The target was a YARHG domain-containing protein from Hyphomicrobiales bacteria, or possibly one domain of it. The site in question was a group of helices and an adjoining loop, and the binder was a nanobody of 115 residues.

Target sequence: MKRRHILVAPATCVLLSLAQAGPAFAQSCEEAWYQRNILFKEAGYCFKTPRAIRTFGNAGCRYDDQADVPLSARQRAAIAEIQAFERARGCPP

Starting nanobody: QLQLVESGGGLVQAGGSMRLSCAASRNIGFFLMGWHRQAPGKQRELVAKILLLITKYADSVKGRFTISRDNTKNTVYLQMNSLKVEDTAVYYCAAFSFAEGIEYWGQGTQVTVSS

The two are predicted to dock like this:
Amino acid sequence: MKRRHILVAPATCVLLSLAQAGPAFAQSCEEAWYQRNILFKEAGYCFKTPRAIRTFGNAGCRYDDQADVPLSARQRAAIAEIQAFERARGCPP
Amino acid sequence: QLQLVESGGGLVQAGGSMRLSCAASRNIGFFLMGWHRQAPGKQRELVAKILLLITKYADSVKGRFTISRDNTKNTVYLQMNSLKVEDTAVYYCAAFSFAEGIEYWGQGTQVTVSS
């Protein structure tokens, strides 16, 4: 008695899903730095670093100390969240 | 754990206006919110973004499109004026949480601008 060999070809279930390249937002140190500092600029902070002065300017600024800047509690919470993101990524100060 | 649902898309004649809405399933607080679009055969591109009240736009839409938000409704809007045929695309709402390090997407809404 000879047994018949039934070869069942494996079904190829490779679904090629081509994800769109790149994230929606630049998840970068530069984006975090910009979003944090624009809140200070709009509230009248006088920037100290050359980078911030070049980016935002100091025209019309009113406050030399960040602690004195009249940010809302909500704005300060947003800044703290962004700073935590910067620390987690090792962003330059 | 965040759902974004776009609405307001459809067919509009060139020169017309349309407003897109993006409803979030929970408080969007300090999320970086934005609109992206993808035209047929093109890569997805940023259209506008907003954090709190600070906005930024792609050069191709400046002066014509306005992003805004209503925190009481957990909703972000895109007002599109002076629409052009090249604005035809699927428009996606997106959110980025600095706290979570996570990016969320809606399923998209079609905008078709006919000449």
């Amino acid at each position: 008695m000879k047994r018949r060999h039934i070869l069942v070809a494996p079904a190829t279930c490779v679904l090629l899903s081509l994800a769109q390249a790149g994230p929606a937002f630049a998840q970068s140190c530069e984006e975090a730095w910009y979003q944090r500092n624009i809140l200070f600029k709009e509230a009248g902070y006088c920037f100290k670093t050359p980078r911030a002065i070049r980016t935002f300017g100091n025209a019309g600024c009113r406050y030399d100390d960040q602690a004195d800047v009249p940010l809302s509690a909500r704005q300060r919470a947003a800044i703290a969240e962004i700073q935590a993101f910067e620390r987690a990524r090792g962003c330059p100060p | 754990q965040l759902q974004l649902v776009e609405s307001g898309g459809g067919l509009v004649q060139a020169g017309g206006s349309m407003r897109l809405s993006c409803a979030a399933s929970r408080n969007i607080g300090f999320f970086l919110m934005g609109w992206h679009r993808q035209a047929p055969g093109k890569q997805r591109e940023l259209v506008a973004k907003i954090l709190l009240l600070i906005t930024k736009y792609a050069d191709s839409v400046k002066g014509r499109f306005t992003i805004s938000r209503d925190n009481t409704k957990n909703t972000v809007y895109l007002q599109m004026n002076s629409l052009k045929v090249e604005d035809t695309a699927v428009y996606y709402c997106a959110a980025f949480s600095f706290a979570e390090g996570i990016e969320y997407w809606g399923q998209g809404t079609q905008v078709t601008v006919s000449s």

Residues are numbered straight along each chain, with no antibody numbering scheme. The target's loop presented A24, F25, A26 and Q27, while its helices mixed hydrophobic side chains (I38, L39, I82, F85) with charged ones (E31, E42, R74, E81). The starting nanobody met this surface with its three binding loops, CDR1, CDR2 and CDR3, and part of its framework.

All structures and binding effects here are model predictions, and experiments might show otherwise. Each trial made one swap in the running best, the top design up to that point.

Trial 1 made the swap L53E in CDR2, and the predicted change in binding was an increase. Neither leucine nor glutamate held a steady contact with the target. Elsewhere, binder E103 gained contact with target F25 and a hydrogen bond to the A26 backbone, while binder H36 let go of target A24 and binder A99 lost its hydrogen bond to target E81. A charged side chain may suit this spot better than a greasy one, but the contacts gave no clear explanation. L53E was carried forward.

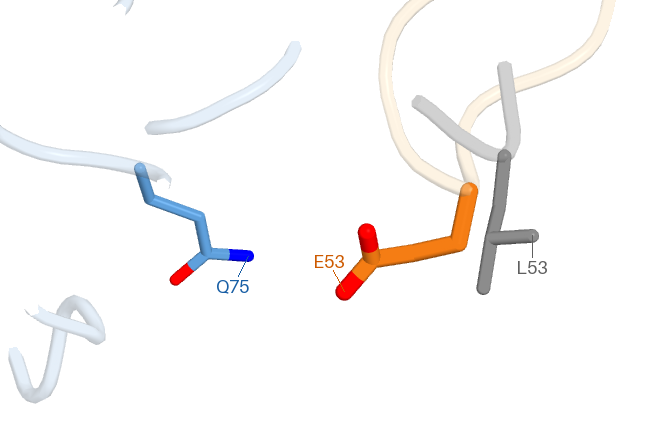
L53E near target Q75, with the old side chain in gray, the new one in orange and the target in blue. These views use one predicted model apiece and draw its polar contacts as dashes; the text follows the consensus of the predictions, so the two can differ.

Trial 2 tried I102Q in CDR3, which, per the model, probably left affinity unaltered. Isoleucine had only grazed target Q27, and glutamine found no lasting partner, so there seemed little to lose or gain. The running best kept I102.

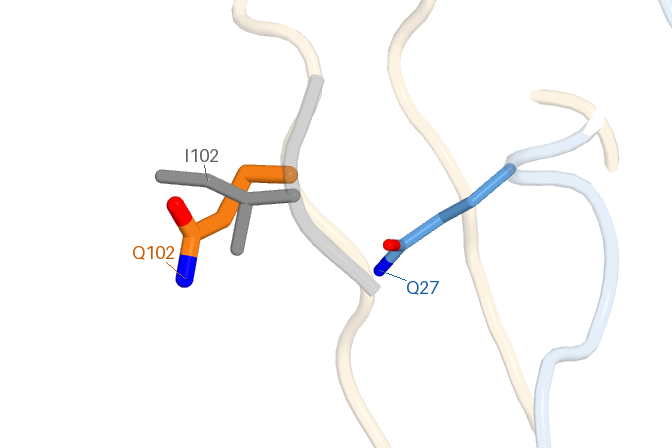
I102Q beside target Q27.

For trial 3, G29D in CDR1, the model expected binding to rise. Glycine, which has no side chain, had only brushed target R74. Aspartate formed a salt bridge with it, pairing a negative carboxylate with the positive arginine, and this was the likely source of the gain. Binder F98 also picked up target E31, while binder F30 lost target E81. G29D joined L53E in the running best.

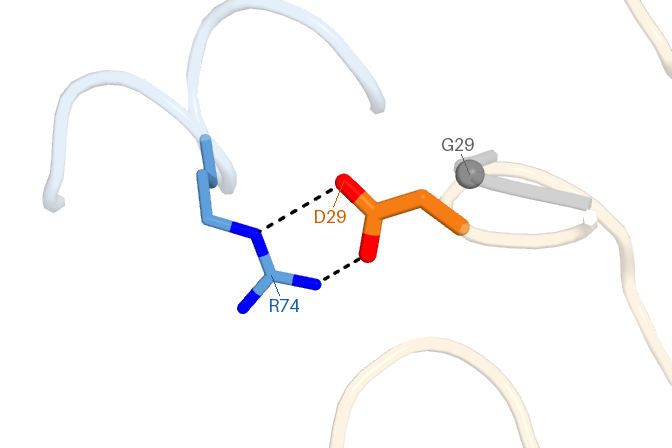
G29D beside target R74.

Trial 4 set F96L in CDR3 against the running best, and it likely lost on predicted binding. The phenylalanine ring had rested against target F25, A26, Q27 and F85, spanning the loop and a helix. Leucine kept only F25, and the hydrogen bond from the binder's G101 backbone to target Q27 disappeared. The breadth of the ring seemed to matter as well as its hydrophobicity, and F96 stayed.

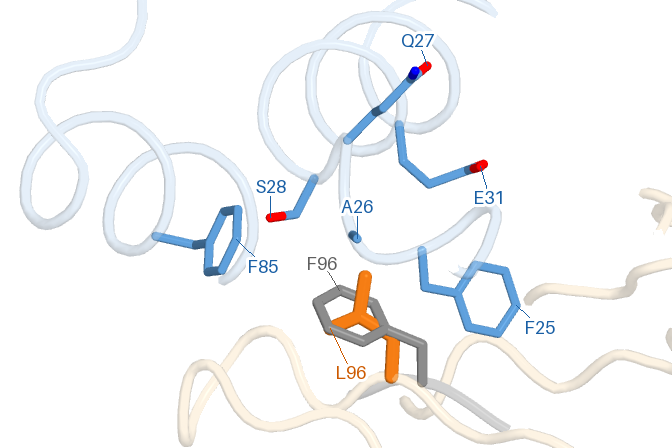
F96L among target F25, A26, Q27 and F85.

In trial 5, the binder with L52Q in CDR2 was predicted to bind far less avidly than the running best. Leucine had nestled against target R74 and Q75, whereas glutamine hardly reached R74. Both target residues have polar tips on carbon stems, and a nonpolar side chain may have suited those stems better than an amide did. The swap was dropped.

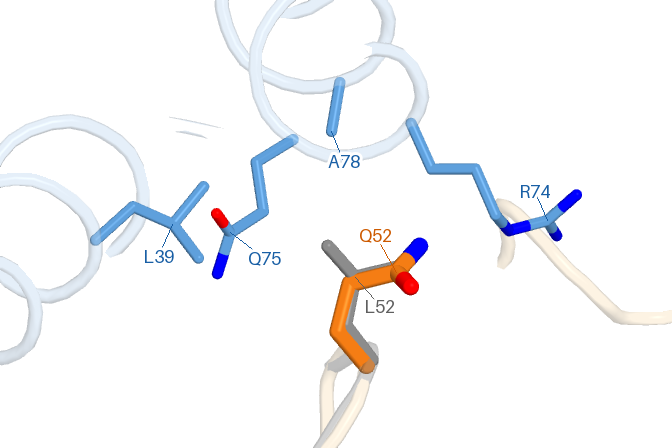
L52Q with target L39, R74, Q75 and A78.

Trial 6 made the neighboring swap L51S, and the computed change in binding was a large decrease. Leucine had lain against target Q35. Serine made a hydrogen bond to it instead, and binder K56 lost contact with target Y34. A new hydrogen bond has to compete with those both partners already make to water, so it probably could not repay the lost packing. L51 remained.

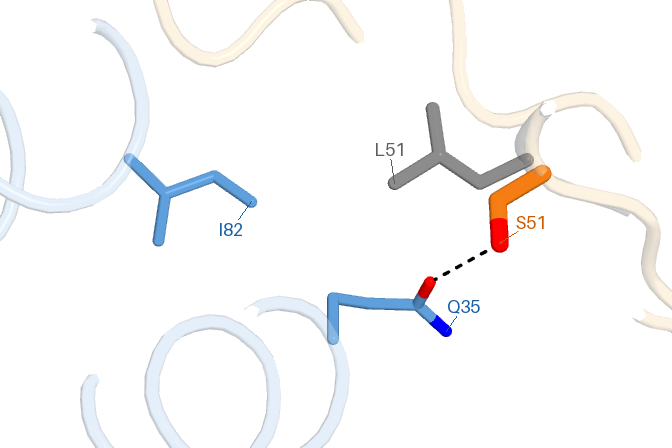
L51S with target Q35 and I82.

Trial 7 tested I54L in CDR2, and by the model's account it probably did not alter affinity. Both side chains leaned on target I38, L39 and E42. They have the same size and differ in branching, which this patch apparently tolerated. The running best kept I54.

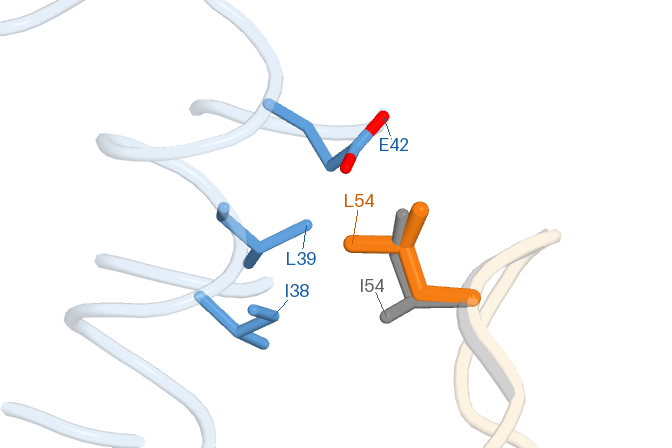
I54L with target I38, L39 and E42.

With E103W in CDR3, trial 8, the model expected binding to fall. Glutamate had sat against target A24 and F25 and hydrogen-bonded to the backbone of F25 and A26. Tryptophan merely skimmed target S28, and the nanobody shifted, with its L32, H36 and K49 all losing target F25. A carboxylate can accept hydrogen bonds from backbone NH groups, a job the bulky ring presumably could not take over. The swap was set aside.

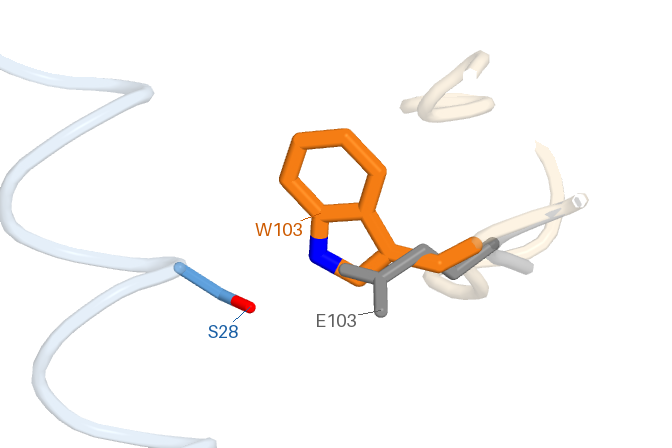
E103W near target S28, with the old binder laid onto the new pose.

In trial 9, L32M in CDR1 likely trailed the running best on modelled binding. Leucine had touched target F25, E31 and Q35, and methionine kept these and added A26. Elsewhere, binder L52 gained target L39, but binder K56 and E103 lost target Y34 and A24, respectively. Holding a flexible methionine still may have cost more than its reach earned. L32 stayed.

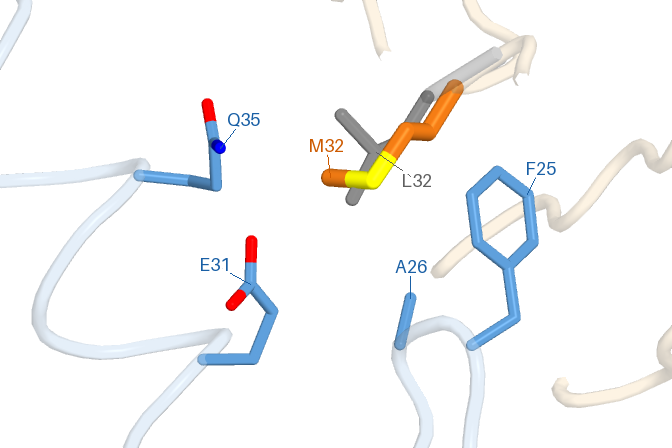
L32M with target F25, A26, E31 and Q35.

Trial 10 put L32I at the same position, and this binder was expected to bind less avidly than the running best. Isoleucine touched the same target residues as methionine had, so the contacts alone did not explain the drop. Together, the two trials suggested that leucine's particular shape fitted best, and it was retained.

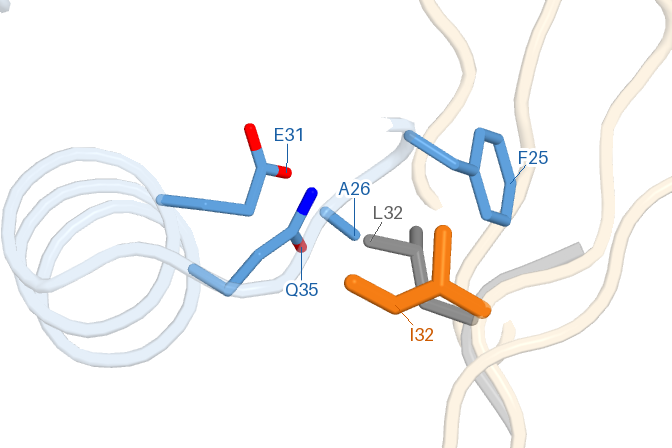
L32I with target F25, A26, E31 and Q35.

For K49L in CDR2, trial 11, the predicted effect on binding was a decrease. Lysine had done double duty, lying against target F25 and forming a salt bridge with target E31. Leucine preserved only the packing. Binder K56 took up a salt bridge with E31, but binder F96 and F98 lost some of their contacts, so the substitute bridge was apparently not enough. K49 was kept.

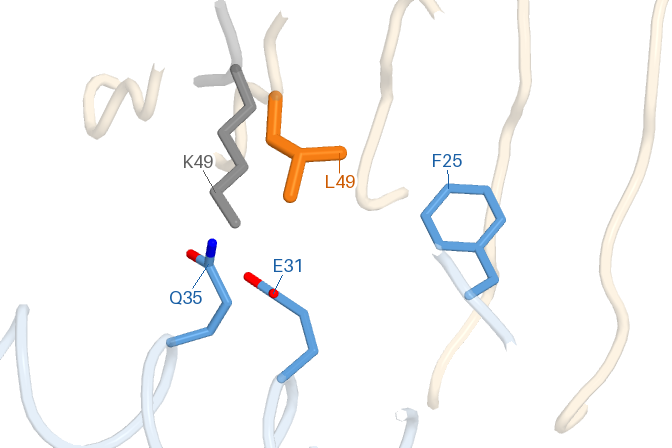
K49L with target F25, E31 and Q35.

Trial 12 tried E103V in CDR3, which, per the model, probably lowered affinity. Valine touched target Q27 but gave up glutamate's contact with A24 and F25 and its hydrogen bonds to the loop backbone. A small replacement and a large one had now both lost those bonds and fared worse, which pointed to the carboxylate as the useful feature. E103 stayed.

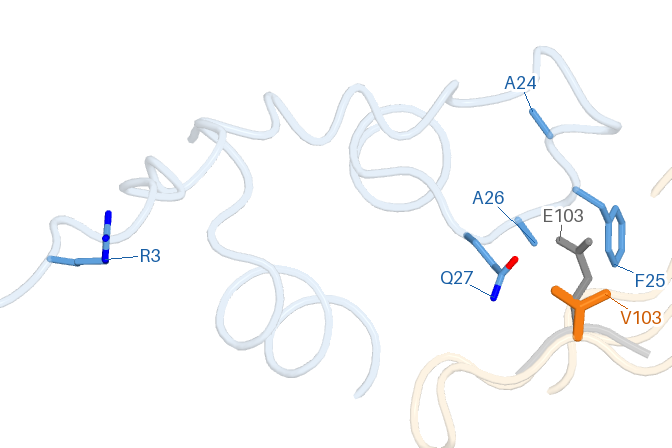
E103V with target A24, F25, A26 and Q27.

For trial 13, M33Y in CDR1, the model expected binding to fall. Methionine and tyrosine each made only glancing contact with target F25, and binder F30 regained target E81. Nothing in these contacts accounted for the decline. The swap was not kept.

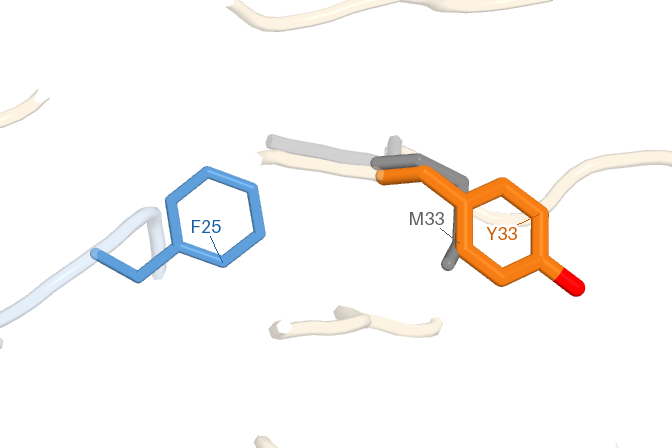
M33Y near target F25.

Trial 14 set F30L in CDR1 against the running best, and it likely won on predicted binding. Phenylalanine had rested on target R74 and A77, while leucine sat further along the helix, on A77 and E81. The smaller side chain may have fitted that surface better or left R74 more room for its charged partners. F30L was carried forward with L53E and G29D.

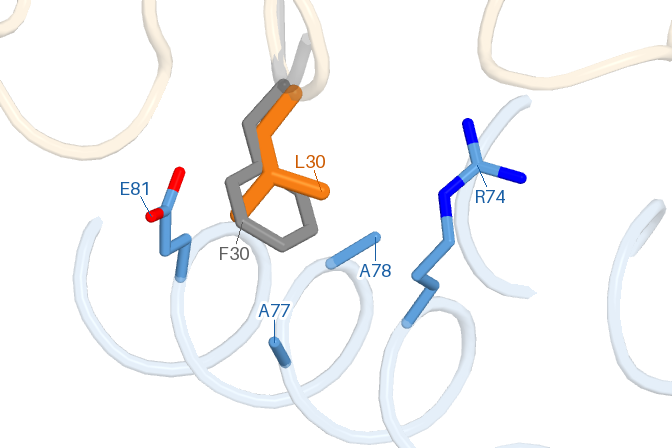
F30L with target R74, A77, A78 and E81.

In trial 15, the binder with M33V in CDR1 was predicted to bind about as avidly as the running best. Valine, like methionine, scarcely met target F25, although binder L46 in the framework gained contact with it. Position 33 seemed to offer little direct grip, tolerating a smaller side chain better than the bulky tyrosine. M33 remained.

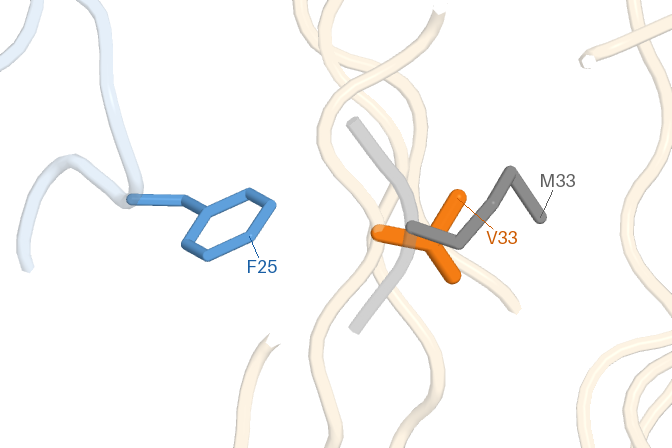
M33V near target F25.

Trial 16 made the swap F98L in CDR3, and the computed change in binding was a large decrease. Phenylalanine had reached across the helices, touching target E31, A32 and Q35 on one side and E81, I82 and F85 on the other. With leucine, the model could not place the nanobody reliably, so no new contacts could be read. The ring was plausibly a central anchor, and it stayed.

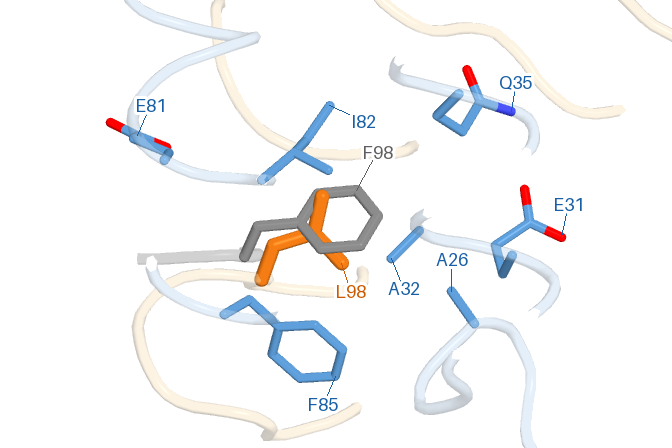
F98L laid onto the earlier design's pose, with target E31, A32, Q35, E81, I82 and F85.

Trial 17 tested L52W in CDR2, and according to the model it probably lowered affinity sharply. Tryptophan kept leucine's contact with target R74, lost Q75 and reached L39 and A78. Meanwhile, binder L30 came away from target A77 and E81, and binder E53 lost a salt bridge it had by then formed with target R74. The large ring appeared to make room for itself at its neighbors' expense. The swap was dropped.

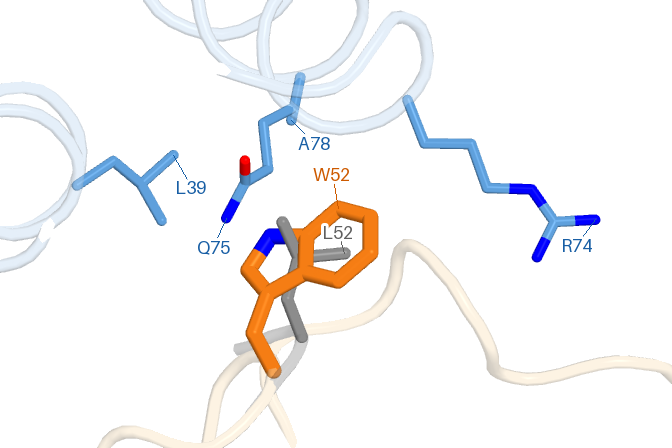
L52W with target L39, R74, Q75 and A78.

In trial 18, L52F likely lost to the running best on predicted binding. Phenylalanine held on to target R74 and Q75 and added L39 and A78, yet binder L30 and E53 lost the same contacts as with tryptophan. The milder penalty was consistent with a smaller ring. Taken with glutamine, these results suggested that position 52 needed a nonpolar side chain of moderate size, and L52 stayed.

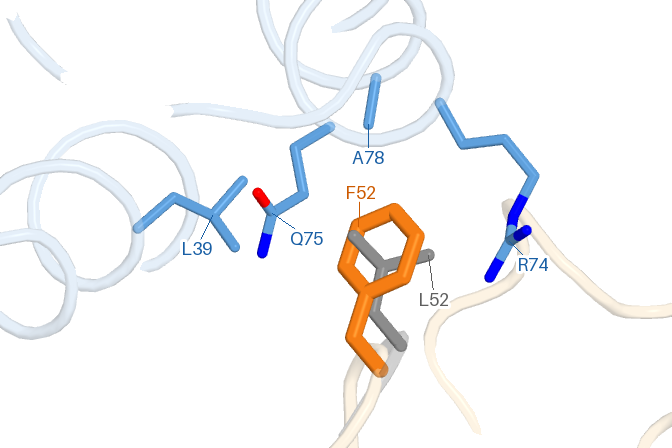
L52F with target L39, R74, Q75 and A78.

For trial 19, D29Y in CDR1, the model expected binding to fall. Tyrosine gave up the salt bridge to target R74 and made no stable contact in return, while binder I54 lost target L39. This supported the idea that aspartate's charge was what had helped here. D29 was kept.

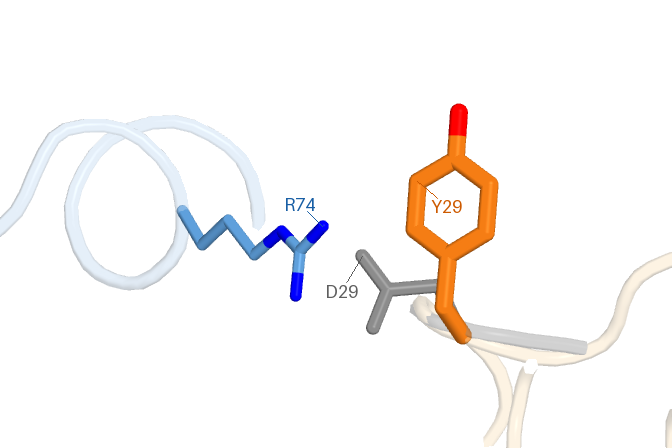
D29Y near target R74.

The best design overall carried G29D, F30L and L53E. It was predicted to bind far better than the start, with a confidently modelled interface.

Final nanobody: QLQLVESGGGLVQAGGSMRLSCAASRNIDLFLMGWHRQAPGKQRELVAKILLEITKYADSVKGRFTISRDNTKNTVYLQMNSLKVEDTAVYYCAAFSFAEGIEYWGQGTQVTVSS

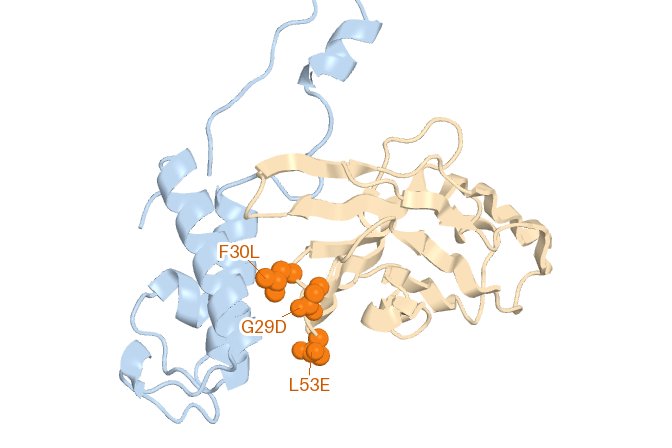
The whole final complex, with the target in pale blue, the binder in pale orange and the side chains of G29D, F30L and L53E as orange spheres.

Against this target, the predictions favored aromatic rings at binder positions 96 and 98, one spanning the target's loop and F85 and the other reaching across its helices. Around them, they favored medium-sized aliphatic side chains: leucine at binder positions 30, 32, 51 and 52, and either isoleucine or leucine at 54. They also favored charges with specific partners, namely binder D29 and E53 beside target R74, binder K49 against target E31, and binder E103 on the backbone of target F25 and A26.

The swaps to avoid, on these predictions, were those that shrank the CDR3 rings, removed the charges at binder positions 29, 49 or 103, made 51 or 52 polar, or put an aromatic ring at 33 or 52. Touching more of the target was not enough in itself, and the model seemed to prefer side chains that fitted their own patch while leaving their neighbors' contacts intact.